# Fitting a minibinder to L-threonylcarbamoyladenylate synthase

A surface that mixes charged and greasy side chains poses an awkward problem. A binder gains by shielding nonpolar groups from water, but pays for any charge it buries without a partner. This site on L-threonylcarbamoyladenylate synthase from Chloroflexota presented such a mixture, with leucines, prolines and a phenylalanine lying among acidic residues.

The target sequence, possibly a single domain of the enzyme: MVRILKAEAEGALAEAVAVLKGGGLLAYPSDTVYGLGAAASDGQAIERLFVVKGRLSQKALSLLLADAEDMALLCAEVPSAAKLLAERFWPGGLTLVLRRSPAFHSEALGGGDSVAVRVPDHASLRELIRALGEPITGTSANRSGRPSCRTAQEVERELGEAVDVIIDGGPSRGGQESTVVDITDDTPRILREGAVSRTDIESVVGVVSAA

The starting minibinder, 94 residues long: SRMLRRLERVVRRNEDVLDAMRRRFRRLLREAGSDDEDDRERVEEIVDRGVRDFLRFLMRDESLSDEELQRYFDDLLERLEEALEDFLRRVRRR

Computed backbone of the complex, before any changes:
Amino acid sequence: MVRILKAEAEGALAEAVAVLKGGGLLAYPSDTVYGLGAAASDGQAIERLFVVKGRLSQKALSLLLADAEDMALLCAEVPSAAKLLAERFWPGGLTLVLRRSPAFHSEALGGGDSVAVRVPDHASLRELIRALGEPITGTSANRSGRPSCRTAQEVERELGEAVDVIIDGGPSRGGQESTVVDITDDTPRILREGAVSRTDIESVVGVVSAA
Amino acid sequence: SRMLRRLERVVRRNEDVLDAMRRRFRRLLREAGSDDEDDRERVEEIVDRGVRDFLRFLMRDESLSDEELQRYFDDLLERLEEALEDFLRRVRRR
Repeated sequence: MVRILKAEAEGALAEAVAVLKGGGLLAYPSDTVYGLGAAASDGQAIERLFVVKGRLSQKALSLLLADAEDMALLCAEVPSAAKLLAERFWPGGLTLVLRRSPAFHSEALGGGDSVAVRVPDHASLRELIRALGEPITGTSANRSGRPSCRTAQEVERELGEAVDVIIDGGPSRGGQESTVVDITDDTPRILREGAVSRTDIESVVGVVSAA
Repeated sequence: SRMLRRLERVVRRNEDVLDAMRRRFRRLLREAGSDDEDDRERVEEIVDRGVRDFLRFLMRDESLSDEELQRYFDDLLERLEEALEDFLRRVRRR
């Protein structure tokens, strides 16, 4: 039986951190949809996560950061466009795809040269990431191809015993997933339009291409 | 592991550089008018996180020379500088 933990319960933060450190999978509320998390350093947990989602391990996951300056720790170069977008939209529903640092390796990246990162607009989630001391995976808490979940009850129905703990923080604020912008090349590309519109992206960095 | 011990030696050999970086950015926070202990703790957290990531995430290729490991550490120092500058910029906008 999966455990559902009320977000405001005493000790909830510490328990969520312990689950992640122990190699568990945690479903959590966010500013967009409910997410499914493994610690970025835990290759076995990440492999379990790919199995749970029915997702190919070569298809990279995003990583959630507690603070925008942590982006520099994972990335080889952080271009001006990425810093401007982060200043404007983080915390928020924007995922940036950047070239990874050659020293940064995580099974979440699917063996590629890029890393997808976001600082969520959800204070408790940022606090969890900060207390854990490393990024967590930022993928939706549903099987691949299925609708995203906005409540802990929807996550329980969708994933059930496949996750170790579900944090119940009530309904998630937004129904849309993050906008994804690729900044690995000179011209930014919108890979998925979501919570942040193309117009808003263009207001910061000028004309962008579509995927 | 043997690679983890080698990485830990690289960190130890460069402790003075890390300490100088901590002191410099704590001074820059004071010059920017911050008297908030949380800001000073954030500087420590960024540096400690970077070192922990170096130890935790680096691909462990036993064929890497000590010179190559030092080069990776030098890259870490550049990334730490960038992260700390980003943080300082946010403090200055307050």

All structures and binding outcomes here were predicted by computer, and none was measured. Each mutant was made from, and compared with, the best design so far, called the reference.

1. R90Q changed an arginine in binder helix 3 that lay against target E69 and formed a salt bridge with it. With R90Q, the binder was predicted to hold the target far less firmly. The mutant could not be placed reliably on the target, so its contacts were unknown. Losing the charge that paired with E69 was a plausible cause.

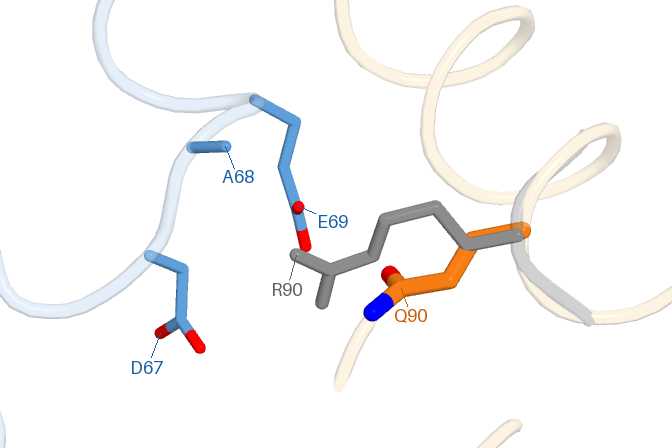
R90Q laid onto the reference pose near target D67, A68 and E69, with the old side chain gray, the new one orange and target residues blue. Each close-up shows one of several predicted models, with close polar atoms joined by dashes; the text follows the consensus of the predictions, so the two can differ.

2. L80M replaced a helix 3 leucine that only grazed target L73. The computed binding outlook was strongly negative. Again no trustworthy bound arrangement emerged, and the leucine's slight contact did not explain so large a drop.

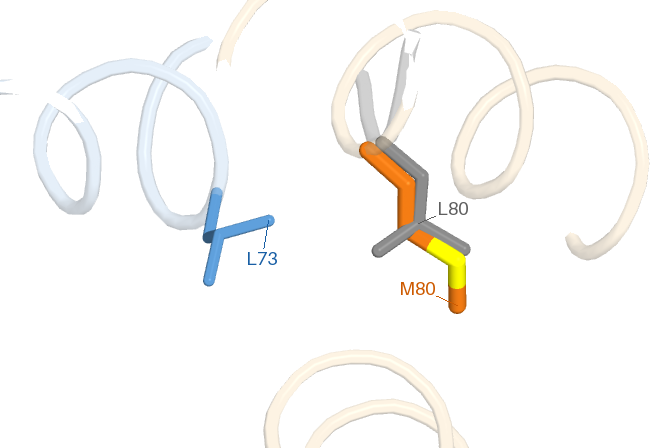
L80M laid onto the reference pose beside target L73.

3. D53Y+E67D altered a helix 2 aspartate that brushed target L73 and L74, and a helix 3 glutamate with no lasting target contact. Predicted binding went up sharply, and this mutant became the reference. Y53 rested on target L73, L74, E134 and P135, while binder D67 made no steady contact. Binder R56 and F57 also gained packing against target E134, though a few contacts elsewhere were lost. Replacing a carboxylate with a ring that could cover nonpolar surface probably helped, but the two mutations were never separated.

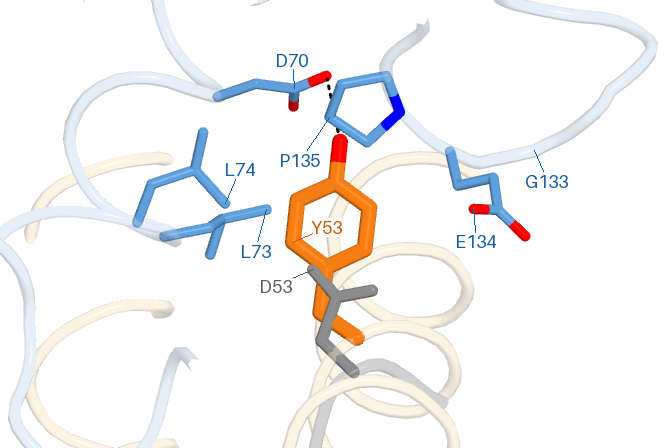
D53Y among target D70, L73, L74, G133, E134 and P135.

4. R49H+F57T changed two helix 2 residues. R49 had formed salt bridges with target D67, E69 and D70, while F57 had nestled against target A40, S41, F104, E134 and P135, with a backbone hydrogen bond to H105. With both installed, the design was expected to prove a far inferior binder. H49 touched only target G133, and T57 only F104 and H105. Lost charge pairing, lost aromatic packing or both could have been responsible.

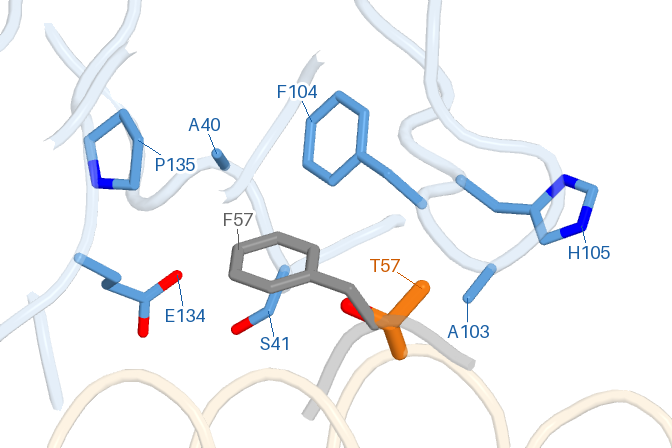
F57T with target A40, S41, A103, F104, H105, E134 and P135.

5. L58V shortened a binder loop residue that leaned on target A103 and shared a backbone hydrogen bond with it. With L58V, the modelled binder held the target more firmly, and the mutation joined the reference. V58 only skimmed A103, so direct contacts did not explain the gain. The branched valine may have favored a different loop shape.

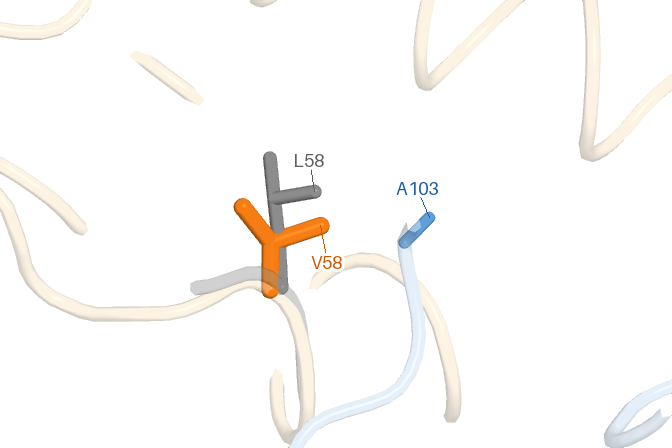
L58V next to target A103.

6. F57L+D75E replaced the binder phenylalanine lying against target A40, S41, F104, E134 and P135, and a helix 3 aspartate hydrogen-bonded to target S101. The predicted binding outlook was negative. L57 kept the backbone bond to target H105 but no longer reached E134 or P135, and E75 lost the bond to S101. Either loss might have contributed.

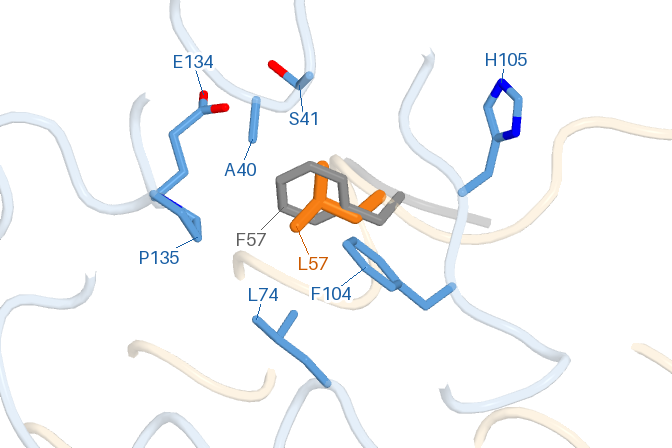
F57L, from the double mutant, with target A40, S41, L74, F104, H105, E134 and P135.

7. F57L alone exchanged the same ring, which spanned the target from A40 and F104 to P135. Computed binding went down. L57 again held on to target A40, S41 and F104 while giving up E134 and P135. This mutation was therefore enough to cause a decline, probably because leucine covered less of the site than a flat ring.

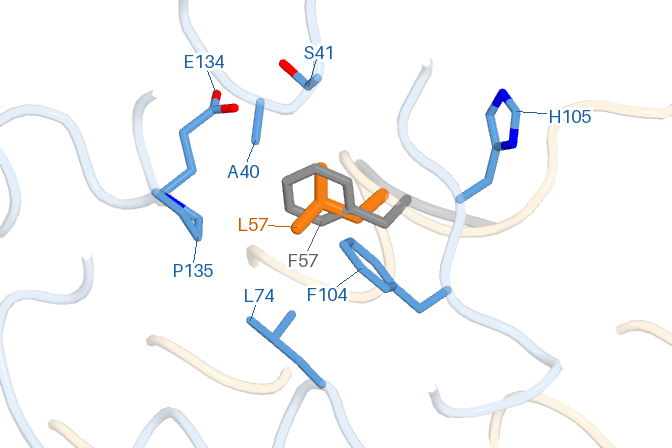
F57L alone, with target A40, S41, L74, F104, H105, E134 and P135.

8. G50A+V58A changed a helix 2 glycine at the edge of target L73 and the loop valine that skimmed target A103. With the pair installed, the design was predicted to be a roughly equivalent binder, and the reference stood. A50 settled against L73 as binder L80 lost its packing there, and A58 remained marginal. One nonpolar contact may simply have replaced another.

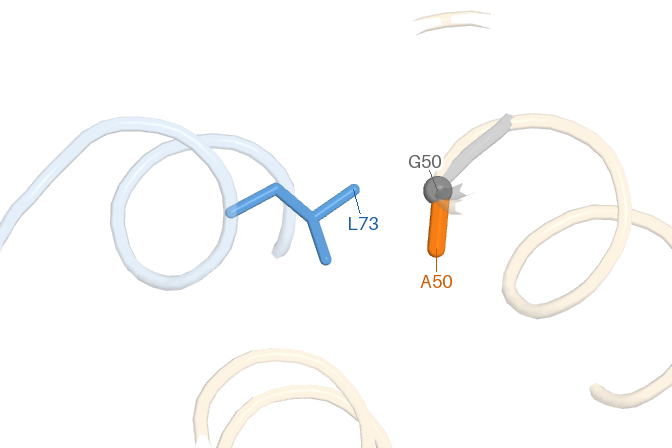
G50A, from the double mutant, beside target L73.

9. F57W enlarged the binder ring seated against target A40, S41, F104, E134 and P135. With F57W, the binder was expected to hold the target less firmly. W57 contacted A40, S41, F104 and H105 but missed E134 and P135. Several other contacts loosened, although binder R60 gained a salt bridge to target E107. Aromatic character alone seemed insufficient without a matching shape.

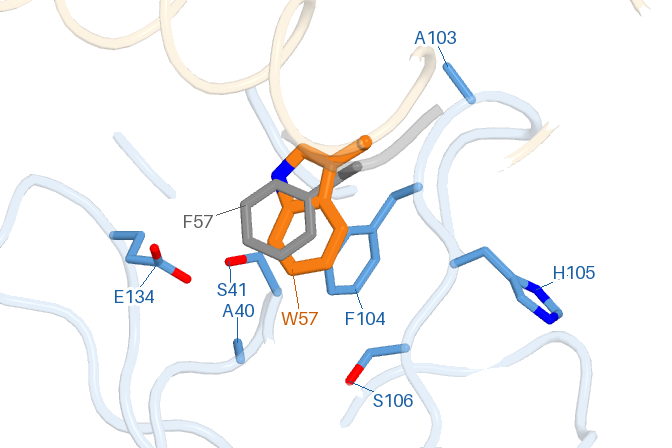
F57W with target A40, S41, A103, F104, H105, S106 and E134.

10. G50A by itself added a methyl group where binder glycine had scarcely met target L73. The computed binding outlook was about neutral, and the mutation was not kept. Once more A50 gained packing on L73 while binder L80 lost it, supporting the idea of an even trade.

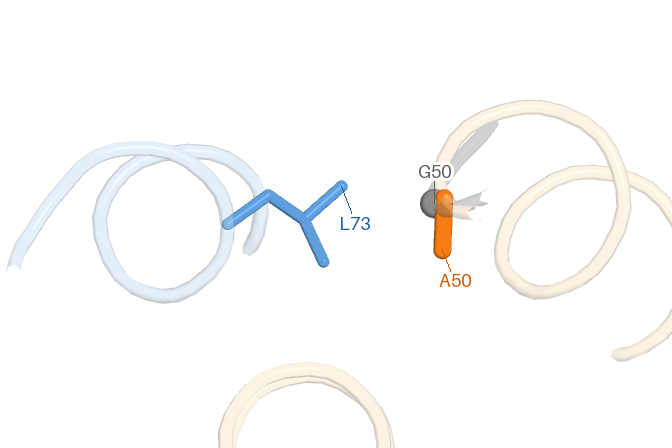
G50A alone beside target L73.

11. R56H+F57Q replaced a helix 2 arginine, which touched target S41 and paired with E134, along with the neighboring phenylalanine that reached from target F104 to P135. Predicted binding fell steeply. H56 kept S41 but lost the salt bridge, while Q57 lay along target A103, F104 and H105. Both positions had let go of E134, which may have compounded the cost of removing the ring.

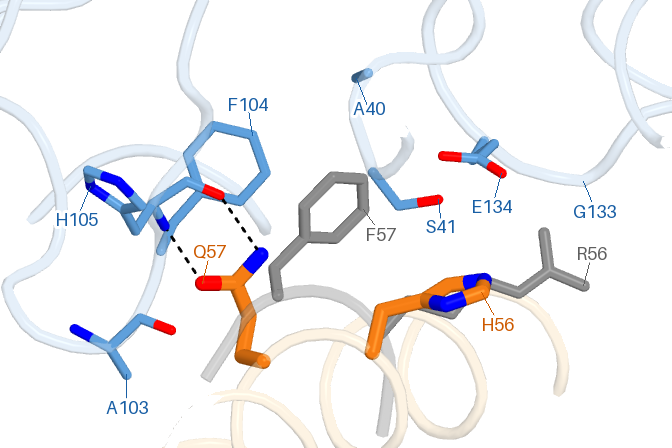
R56H+F57Q with target A40, S41, A103, F104, H105, G133 and E134.

12. D75P replaced the helix 3 aspartate that hydrogen-bonded to target S101. With proline installed, the design was modelled as an inferior binder. P75 made no persistent target contact. Besides losing that bond, it may have strained the helix, since proline lacks the amide hydrogen used in helical hydrogen bonding.

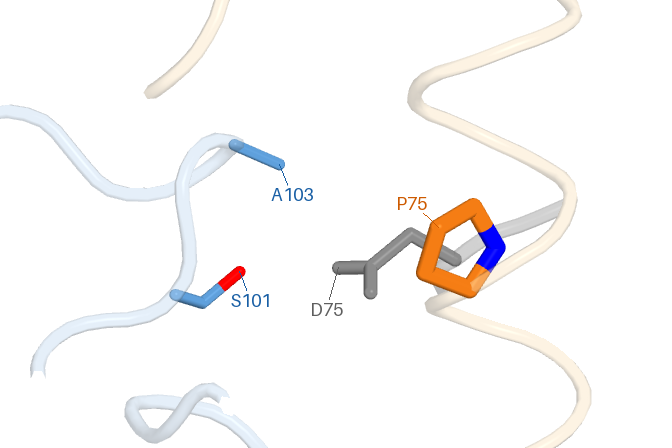
D75P near target S101 and A103.

13. I46L swapped a helix 2 isoleucine resting on target E69 for its isomer. With I46L, the binder was predicted to hold the target about as firmly, leaving the reference unchanged. L46 also rested on E69, suggesting that either branching pattern could serve.

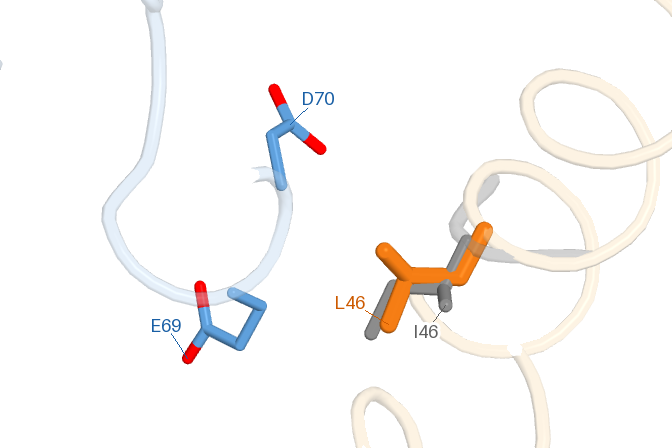
I46L beside target E69 and D70.

14. R56E reversed the charge of the binder residue that touched target S41 and formed a salt bridge with E134. The modelled binding outlook was negative. E56 sat near E134, so repulsion had probably replaced attraction. Binder Y53 also lost a hydrogen bond to target D70, but that had happened with I46L at no apparent cost.

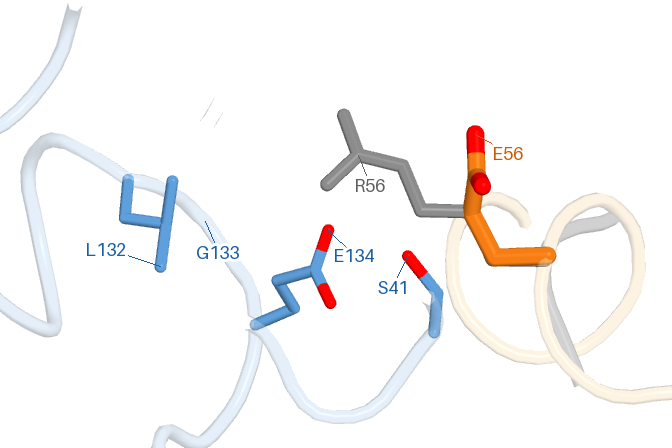
R56E with target S41, L132, G133 and E134.

15. R49K+L80M changed the binder arginine that paired with target D67, E69 and D70, and the leucine that by now sat against target L73. Computed binding stayed roughly put, and neither mutation was kept. K49 retained the D70 salt bridge and touched L73, binder R42 gained a bridge to D70, and M80 only grazed L73. L80M had fared far worse alone in the starting design, so the intervening mutations or K49 may have cushioned it.

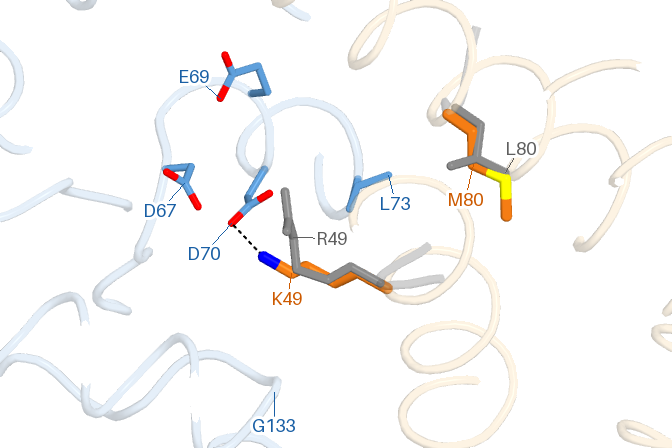
R49K+L80M with target D67, E69, D70, L73 and G133.

The best design overall carried D53Y+L58V+E67D and was predicted to bind far better than the start, with a confidently modelled interface.

Its sequence: SRMLRRLERVVRRNEDVLDAMRRRFRRLLREAGSDDEDDRERVEEIVDRGVRYFLRFVMRDESLSDDELQRYFDDLLERLEEALEDFLRRVRRR

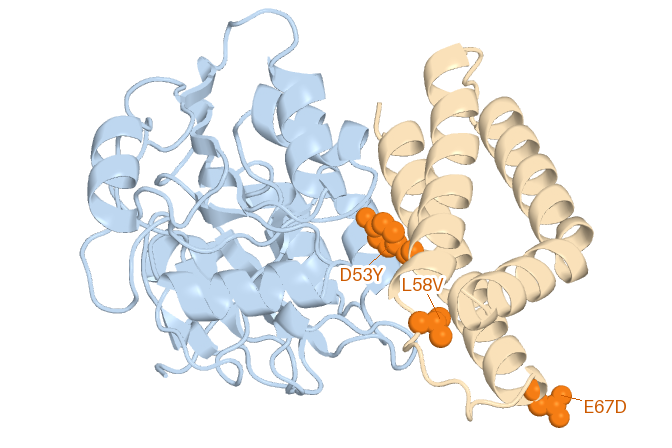
The final complex, with the target pale blue, the binder pale orange and the side chains of D53Y, L58V and E67D as orange spheres.

The predictions favored two aromatic side chains on binder helix 2. Tyrosine at 53, which arrived together with E67D, covered target L73, L74 and P135. Phenylalanine at 57 stretched from target A40 and F104 to E134 and P135, a reach that no tested replacement matched. In the adjoining loop, valine at 58 was preferred to leucine, for reasons that remained unclear.

Around those rings, the predictions favored positive binder residues facing target acids: arginine at 56 for E134, arginine at 90 for E69, and arginine or perhaps lysine at 49 for D70. Aspartate at binder position 75 supplied a hydrogen bond to target S101, while binder positions 46 and 50 tolerated conservative changes. The modelling argued against removing or reversing those positive charges, resizing F57 or placing proline at 75, and it made leucine the safer choice at 80.